# Designing a minibinder against Corynebacterium HigA

The site on this target, a HigA-family addiction module antidote protein from Corynebacterium, poses a mixed chemical problem. Aromatic and aliphatic side chains lie beside glutamates and asparagines, so a binder has to cover a greasy, mostly helical surface without leaving buried polar groups short of partners.

Target sequence: MLNSLTTTDFIDPVHPGEVLRLEFLDGFELSGQALAEAIHVPAEVVDDLVKERRGLDADLAIRLARFFSTTEAFWMNLQSNYDLRVGRKVLGDSINDIAPLESA

Starting minibinder, 69 residues: SEDLKKLLKEVEDMMESGEATSEKVLALVEEFIKKNGVSDFVRRQLERFAKNGLFNVLVEFIKSLLAQQ

In silico complex, binder last:
Amino acid sequence: MLNSLTTTDFIDPVHPGEVLRLEFLDGFELSGQALAEAIHVPAEVVDDLVKERRGLDADLAIRLARFFSTTEAFWMNLQSNYDLRVGRKVLGDSINDIAPLESA
Amino acid sequence: SEDLKKLLKEVEDMMESGEATSEKVLALVEEFIKKNGVSDFVRRQLERFAKNGLFNVLVEFIKSLLAQQ
């Protein structure tokens, strides 16, 4: 699983749920159920996140940061990077129809 | 750790100058790993975020390590 990410092209969207599953749950040999219990959320919240059926909101970022001893921004940045990469793919070249405001 | 603070600054400086690439950031990460010896978990995160161009995630991961003392 981790070896599939060995390319030199780093533009592919990385979902926060993938990072949680591969780098934290697998890395610490922690089940999704054990995580859900530890951070006081229903098991389906973690299951949906690791299966990439939901995004990561501020409530969950705060809980994960406390449990895993990361900054909260670590998790929020994962989500914002994902959203931007997906959004840029959807927008494609159409974004060039917007002219930047000329600065003084 | 002094070397971890150096890594953080080097990555942040590259990001600010617009010169950050996965290749350059990964080279900094690999040099740090070789010199300092880190757990498999830390090594995998540093390498994964560098390889995937997730530099602001990498920065927050390093900050998290520094805060844990």

Helix 3 of the binder lies against the target's Val14, Val19, Glu23, Phe24 and Phe28. Helix 4 runs along the target's Phe74, Asn77 and Asn81, and its end reaches the target loop from Ser69 to Thr71. All structures and outcomes here are computed predictions, with no experimental check.

Each step makes substitutions in the working design, the best binder so far, and is compared with it.

1. Asn52Thr, in helix 3, is predicted to bind much more weakly. The asparagine rests against the target's Val14, while the threonine variant cannot be placed reliably on the target. Threonine branches close to the backbone and may fit this part of the helix poorly, though no new contacts are available to confirm that. Asn52 stays.

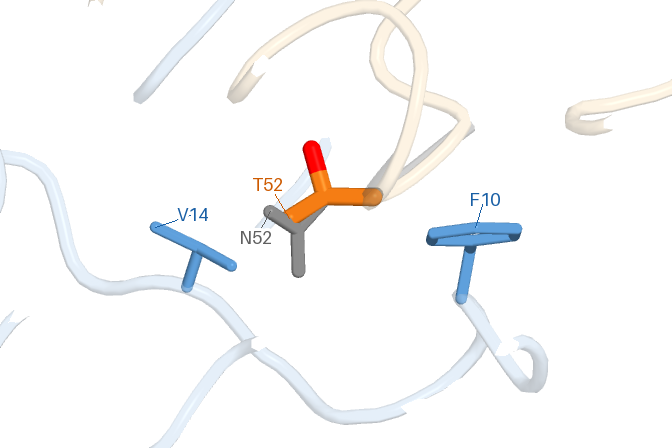
Asn52Thr overlaid on the earlier pose, with the old side chain gray, the new one orange, and target residues Phe10 and Val14 blue. These views use one predicted model apiece and draw its polar contacts as dashes; only those that persist from model to model count as bonds in the text.

2. Gln68Asn, at the end of helix 4, ranks higher. Glutamine lies against the target's Ser69 and hydrogen bonds to its backbone; asparagine keeps the bond without the packing. The shorter amide may make the same link with less flexibility to give up. Asn68 enters the working design.

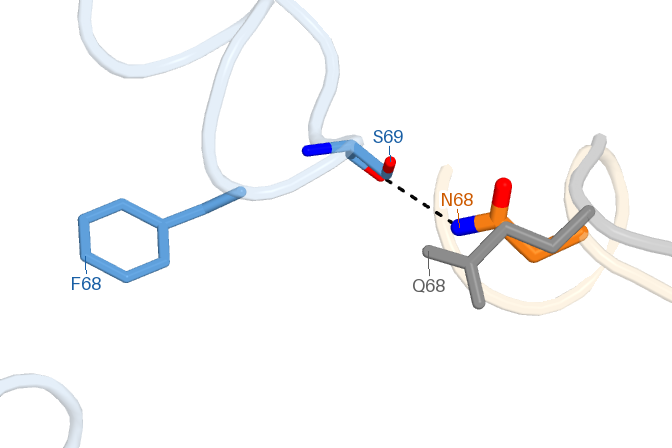
Gln68Asn beside target residues Phe68 and Ser69.

3. Phe49Leu, Asn52Arg and Glu60Arg together are predicted to destabilize the complex greatly. Beforehand, Phe49 touches the target's Phe74, Asn52 its Val14, and Glu60 its Ala73 and Phe74, with a hydrogen bond to its Thr71. Afterward the binding geometry is uncertain. The lost ring or the long, positive side chains could be responsible, and none of the substitutions is kept.

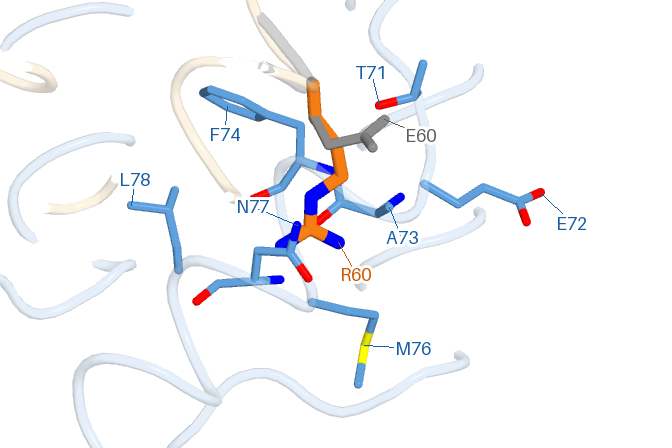
Glu60Arg overlaid on the earlier pose, near target Thr71, Ala73 and Phe74.

4. Phe41Leu is expected to hurt badly. This helix 3 ring lies against the target's Glu23 and Phe24, and with leucine no dependable arrangement emerges. Since leucine is also hydrophobic, the position probably needs the breadth or flat shape of a ring. Phe41 is retained.

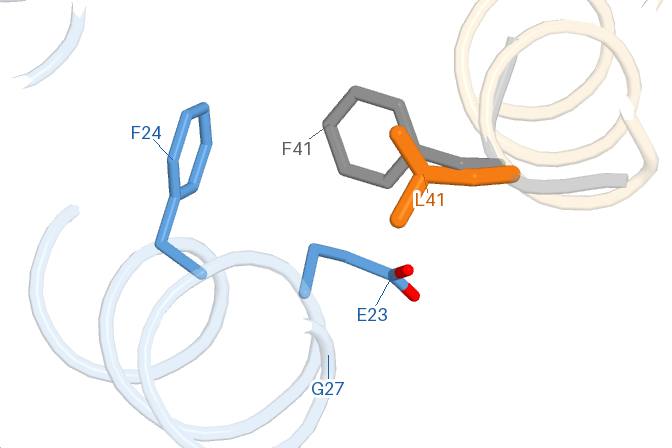
Phe41Leu overlaid on the earlier pose, near target Glu23, Phe24 and Gly27.

5. With Asn56Gln, in helix 4, the design ranks far lower. Asn56 sits against the target's Asn77, shares a backbone hydrogen bond with it, and also bonds to the target's Asn81. The variant's placement is unresolved. An extra methylene may carry the amide past its partner, so the same functional group is no guarantee of the same fit. Asn56 remains.

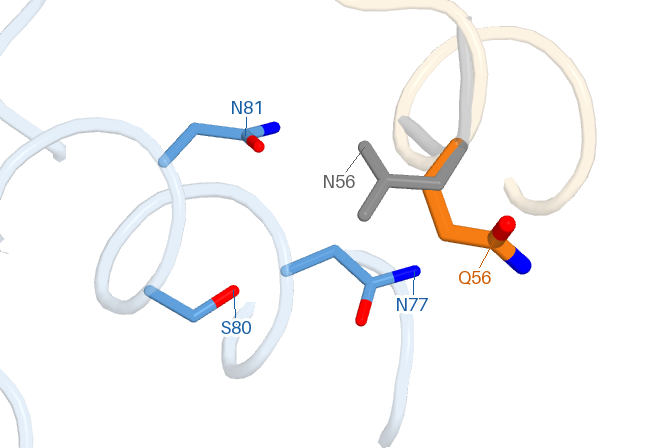
Asn56Gln overlaid on the earlier pose, near target Asn77, Ser80 and Asn81.

6. Combining Phe41Trp, Leu54Thr and Val57Ile gives much weaker predicted binding. Trp41 covers the target's Phe24 and Phe28 and bonds to its Glu23 backbone, while Ile57 keeps valine's contacts and adds the target's Asn81. In the binder's loop, however, Leu54 spans the target's Val14 and Asn81, and threonine only grazes the latter. That lost hydrophobic cover is a plausible cause, though it is not isolated. The set is dropped.

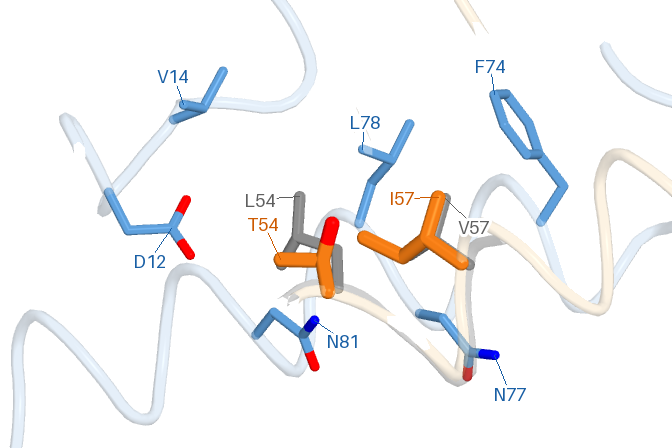
Val57Ile and Leu54Thr among target Val14, Phe74, Asn77, Leu78 and Asn81.

7. Ser22Pro and Gly53Gln are predicted to stabilize the complex. Position 22, in helix 2, has no lasting target contact before or after. In the loop, Gln53 gains a backbone hydrogen bond with the target's Arg85, and the binder's Leu54 now leans on that arginine too. The loop may be better seated, but either substitution could contribute. Both are carried forward.

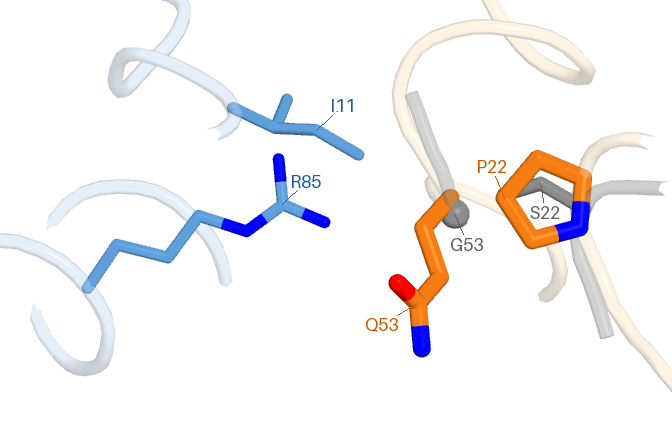
Gly53Gln and Ser22Pro, with target Ile11 and Arg85.

8. A variant with Phe49Gln, Asn56His and Asn68Gln ranks far lower. In the working design, Phe49 meets the target's Val19 and Phe74, Asn56 its Asn77 and Asn81, and Asn68 its Ser69 backbone. The new complex is too uncertain to read. A polar amide in a greasy patch, a bulkier residue at 56 and the reversal of step 2 could all cost something. None is adopted.

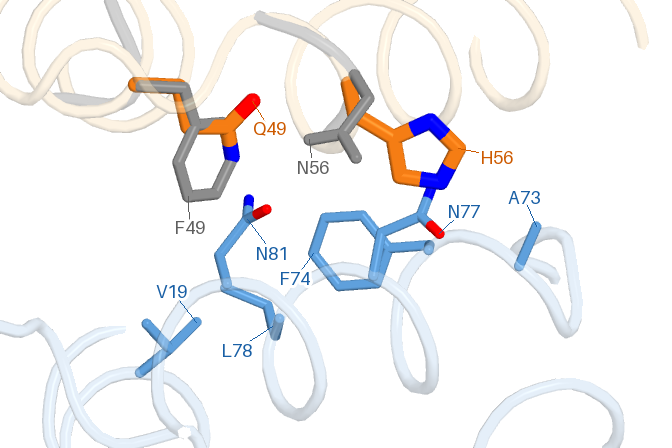
Asn56His and Phe49Gln overlaid on the earlier pose, near target Val19, Phe74, Asn77 and Asn81.

9. Gln45Glu with Glu60Tyr is expected to hurt severely. Gln45 hydrogen bonds to the target's Glu23, and Glu60 to its Thr71, whereas the variant finds no well-defined position. Glu45 would probably face a like charge, and tyrosine may be too large to replace the carboxylate at 60. The working design is unchanged.

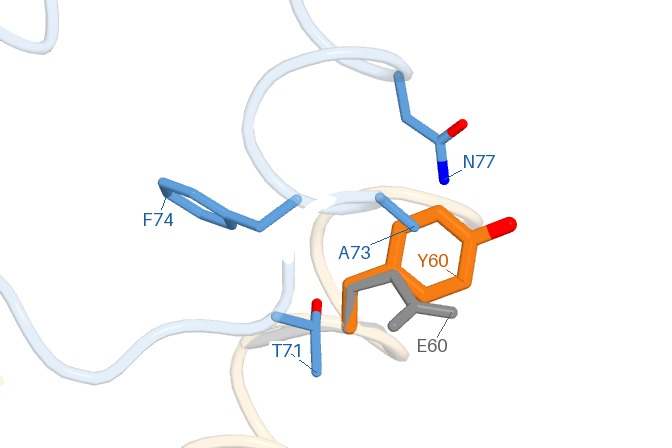
Glu60Tyr overlaid on the earlier pose, near target Thr71, Ala73, Phe74 and Asn77.

10. With Gly37Pro, Gln45Leu and Gln53Gly, the design is predicted to bind more tightly. Leu45 gives up the hydrogen bond to the target's Glu23 but lies against both that residue and its neighbour Phe24, and the binder's Arg48 settles against Glu23 as well. Burying nonpolar surface may be worth more here than a bond that competes with water. Pro37 has no persistent target contact, though it could stiffen its loop. Gly53 keeps the backbone bond to the target's Arg85, so that bond does not require glutamine. All three substitutions are kept.

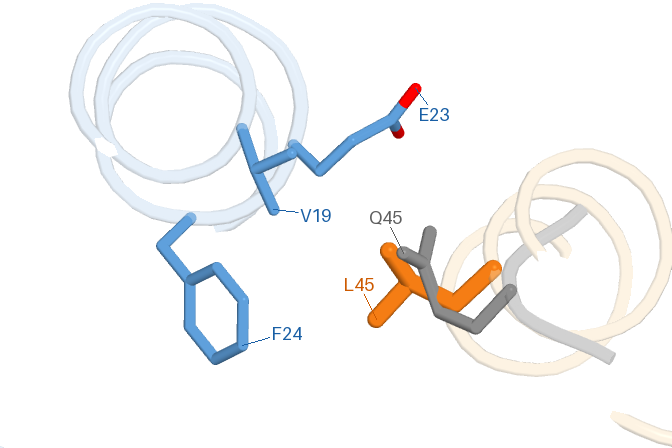
Gln45Leu beside target Val19, Glu23 and Phe24.

11. Phe41Trp and Arg48Leu leave the ranking about the same. Trp41 again bonds to the target's Glu23 backbone and covers its Phe24 and Phe28. Leu48 loses arginine's salt bridges to the target's Glu18 and Glu23, and touches its Asp9 and Phe10 instead. Gains may offset losses, or both changes may matter little. The working design keeps Phe41 and Arg48.

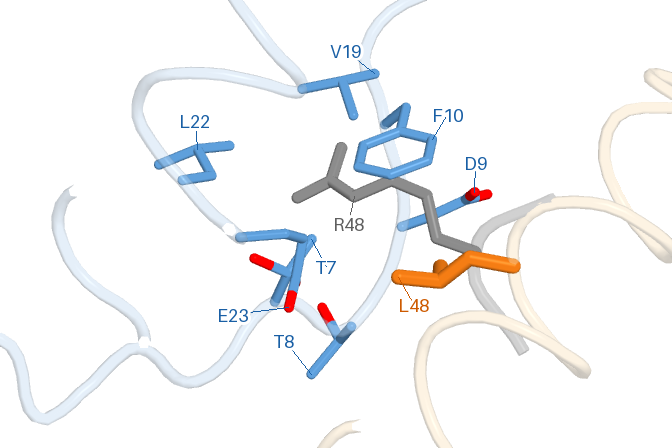
Arg48Leu with target Asp9, Phe10, Leu22 and Glu23.

12. Glu10Asp, Met14Leu and Asn56Asp make little difference to predicted binding. The first two lie in helix 1 and do not engage the target. Asp56 reproduces asparagine's contacts with the target's Asn77 and Asn81. Set beside step 5, this suggests that length matters more than charge at position 56. The substitutions are not carried forward.

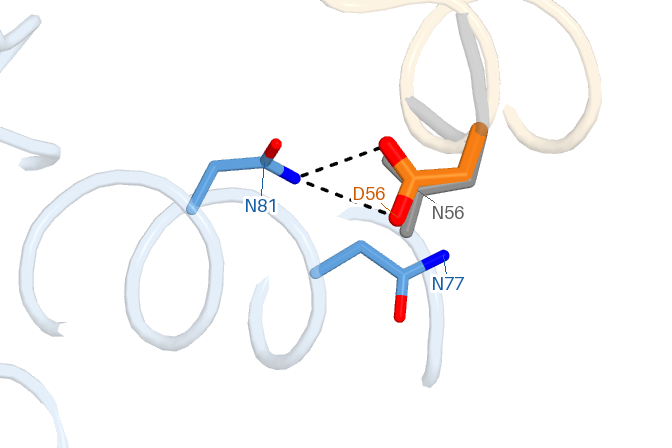
Asn56Asp beside target Asn77 and Asn81.

13. Leu45Tyr, Arg48Gln and Phe49Trp, all in helix 3, are predicted to destabilize the complex strongly. The original residues cover the target's Val19, Phe24 and Phe74 and pair with its Glu18 and Glu23; their replacements yield no trustworthy arrangement. Two enlarged side chains may crowd the interface just as the salt bridges are removed. The variant is set aside.

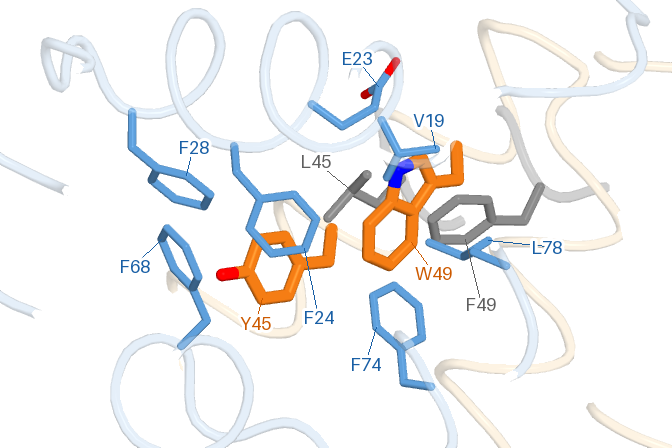
Leu45Tyr and Phe49Trp with target Val19, Glu23, Phe24 and Phe74.

14. Phe49Val plus Val57Leu ranks far lower. Val49 no longer reaches the target's Val19 and Phe74, although Leu57 still meets its Phe74, Asn77 and Leu78. The binder shifts, and its Asn56 loses the backbone bond to the target's Asn77. The missing ring is a likely cause, but a longer side chain at 57 could also displace the helix. Neither is kept.

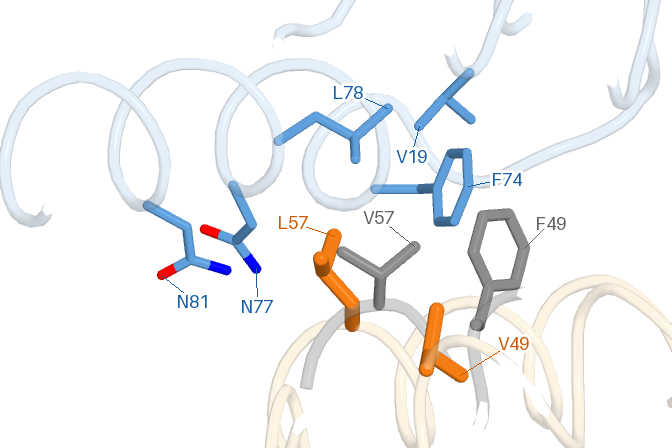
Val57Leu and Phe49Val among target Val19, Phe74, Asn77 and Leu78.

15. Arg44Pro, Leu54Glu and Glu60Leu are expected to hurt greatly. The binder adopts a different orientation. Position 44 trades a salt bridge with the target's Glu23 for contact with its Phe28. Position 54 leaves the target's Val14 and Asn81 and brings a negative charge close to Glu23, while Leu60 loses the bond to the target's Thr71 and lies on its Phe74, Asn77 and Leu78. Proline may also distort helix 3, so several causes are possible. All three are discarded.

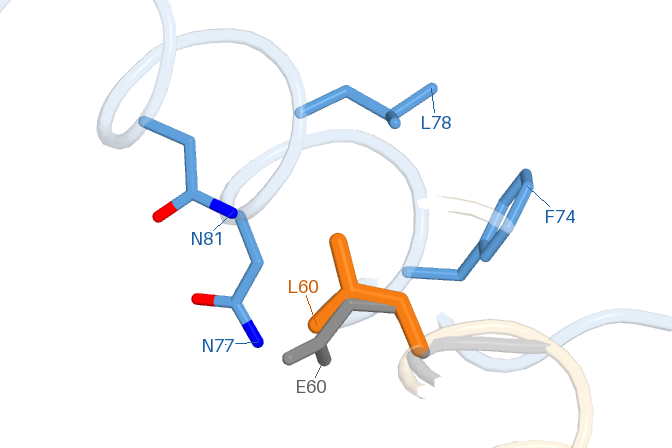
Glu60Leu with the old binder overlaid on the new pose, near target Phe74, Asn77, Leu78 and Asn81.

16. After Leu45Gln and Phe61Tyr, the design is predicted to bind much more weakly. Gln45 touches the target's Glu23 but loses its Phe24, and Tyr61 meets its Phe74 just as phenylalanine does. These modest changes do not fully explain so large a drop; burying the tyrosine hydroxyl may add a cost. Leu45 and Phe61 stay.

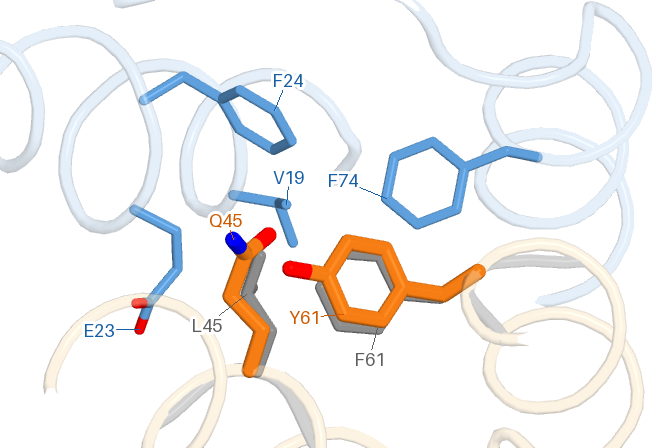
Leu45Gln and Phe61Tyr with target Val19, Glu23, Phe24 and Phe74.

17. The combination of Asp40Glu, Leu45Ala and Asn56Asp ranks lower. Position 40 stays out of the interface, and Asp56 preserves the bonds to the target's Asn77 and Asn81. Ala45, however, loses the target's Phe24 and only brushes its Glu23. Since Asp56 is tolerated in step 12, the shortened side chain at 45 is the leading suspect. The working design stands.

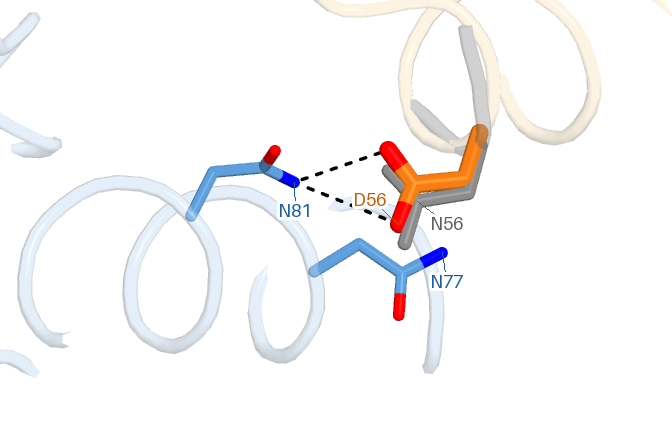
Asn56Asp with target Asn77 and Asn81.

18. Phe41Tyr, Asn56Gln and Glu60Gln are predicted to destabilize the complex sharply. Tyr41 keeps the target's Phe24 and Phe28 but loses its Glu23, and Gln60 retains glutamate's contacts. Gln56 loses its hydrogen bonds and scarcely reaches the target's Asn77. This agrees with step 5, although the other substitutions may share the blame. None is retained.

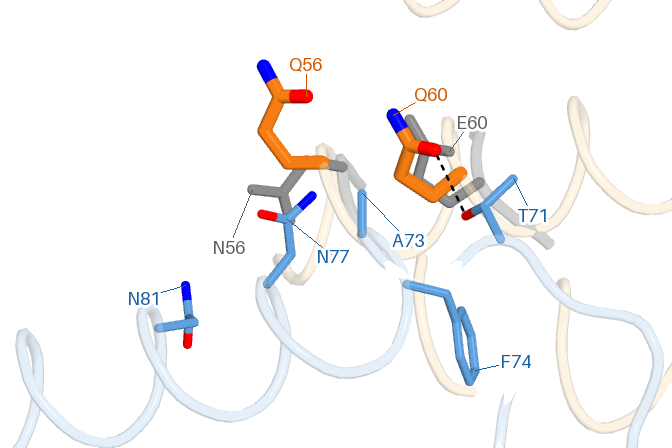
Glu60Gln and Asn56Gln with target Thr71, Ala73, Phe74, Asn77 and Asn81.

19. Asp40Glu alone ranks about level with the working design. Neither acid at this helix 3 position holds a contact with the target, which suggests that it contributes little to the loss in step 17. Asp40 stays.

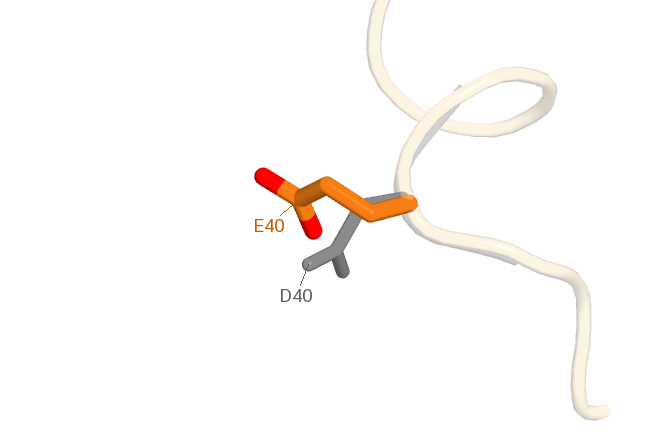
Asp40Glu, with no target residue close enough to be drawn.

The best design overall is the one from step 10, which ranks far higher than the start. It carries Ser22Pro, Gly37Pro, Gln45Leu and Gln68Asn, and its interface is predicted with confidence.

Final sequence: SEDLKKLLKEVEDMMESGEATPEKVLALVEEFIKKNPVSDFVRRLLERFAKNGLFNVLVEFIKSLLANQ

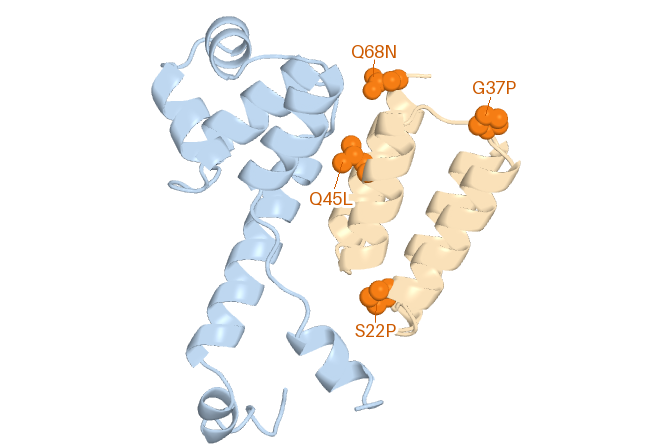
The whole final complex, with the target pale blue, the binder pale orange, and side chains that differ from the start as orange spheres.

On binder helix 3, the predictions favor a hydrophobic face with a positive edge. They prefer a ring at 41 over the target's Phe24 and Phe28, leucine at 45 against its Glu23 and Phe24, and phenylalanine at 49 between its Val19 and Phe74. Every replacement of Phe49 fares poorly, though always alongside other substitutions. The binder's Arg44 and Arg48 pair with the target's glutamates, but Arg48 appears replaceable, at least by leucine in the company of Trp41.

Around the binder's loop, the favored arrangement has Asn52 and Leu54 covering the target's Val14, with backbone bonds to its Arg85. On helix 4, it has Val57 and Phe61 against the target's Phe74, surrounded by polar groups of suitable reach: asparagine or aspartate at 56 for the target's Asn77 and Asn81, Glu60 and Ser64 for its Thr71, and Asn68 for its Ser69 backbone.

The clearest things to avoid are leucine at 41, threonine at 52 and glutamine at 56, each of which is predicted to weaken binding greatly on its own. With less certainty, the predictions also argue against shrinking the hydrophobic side chains at 45, 49 and 54, making them polar, or placing an acid beside the target's Glu23.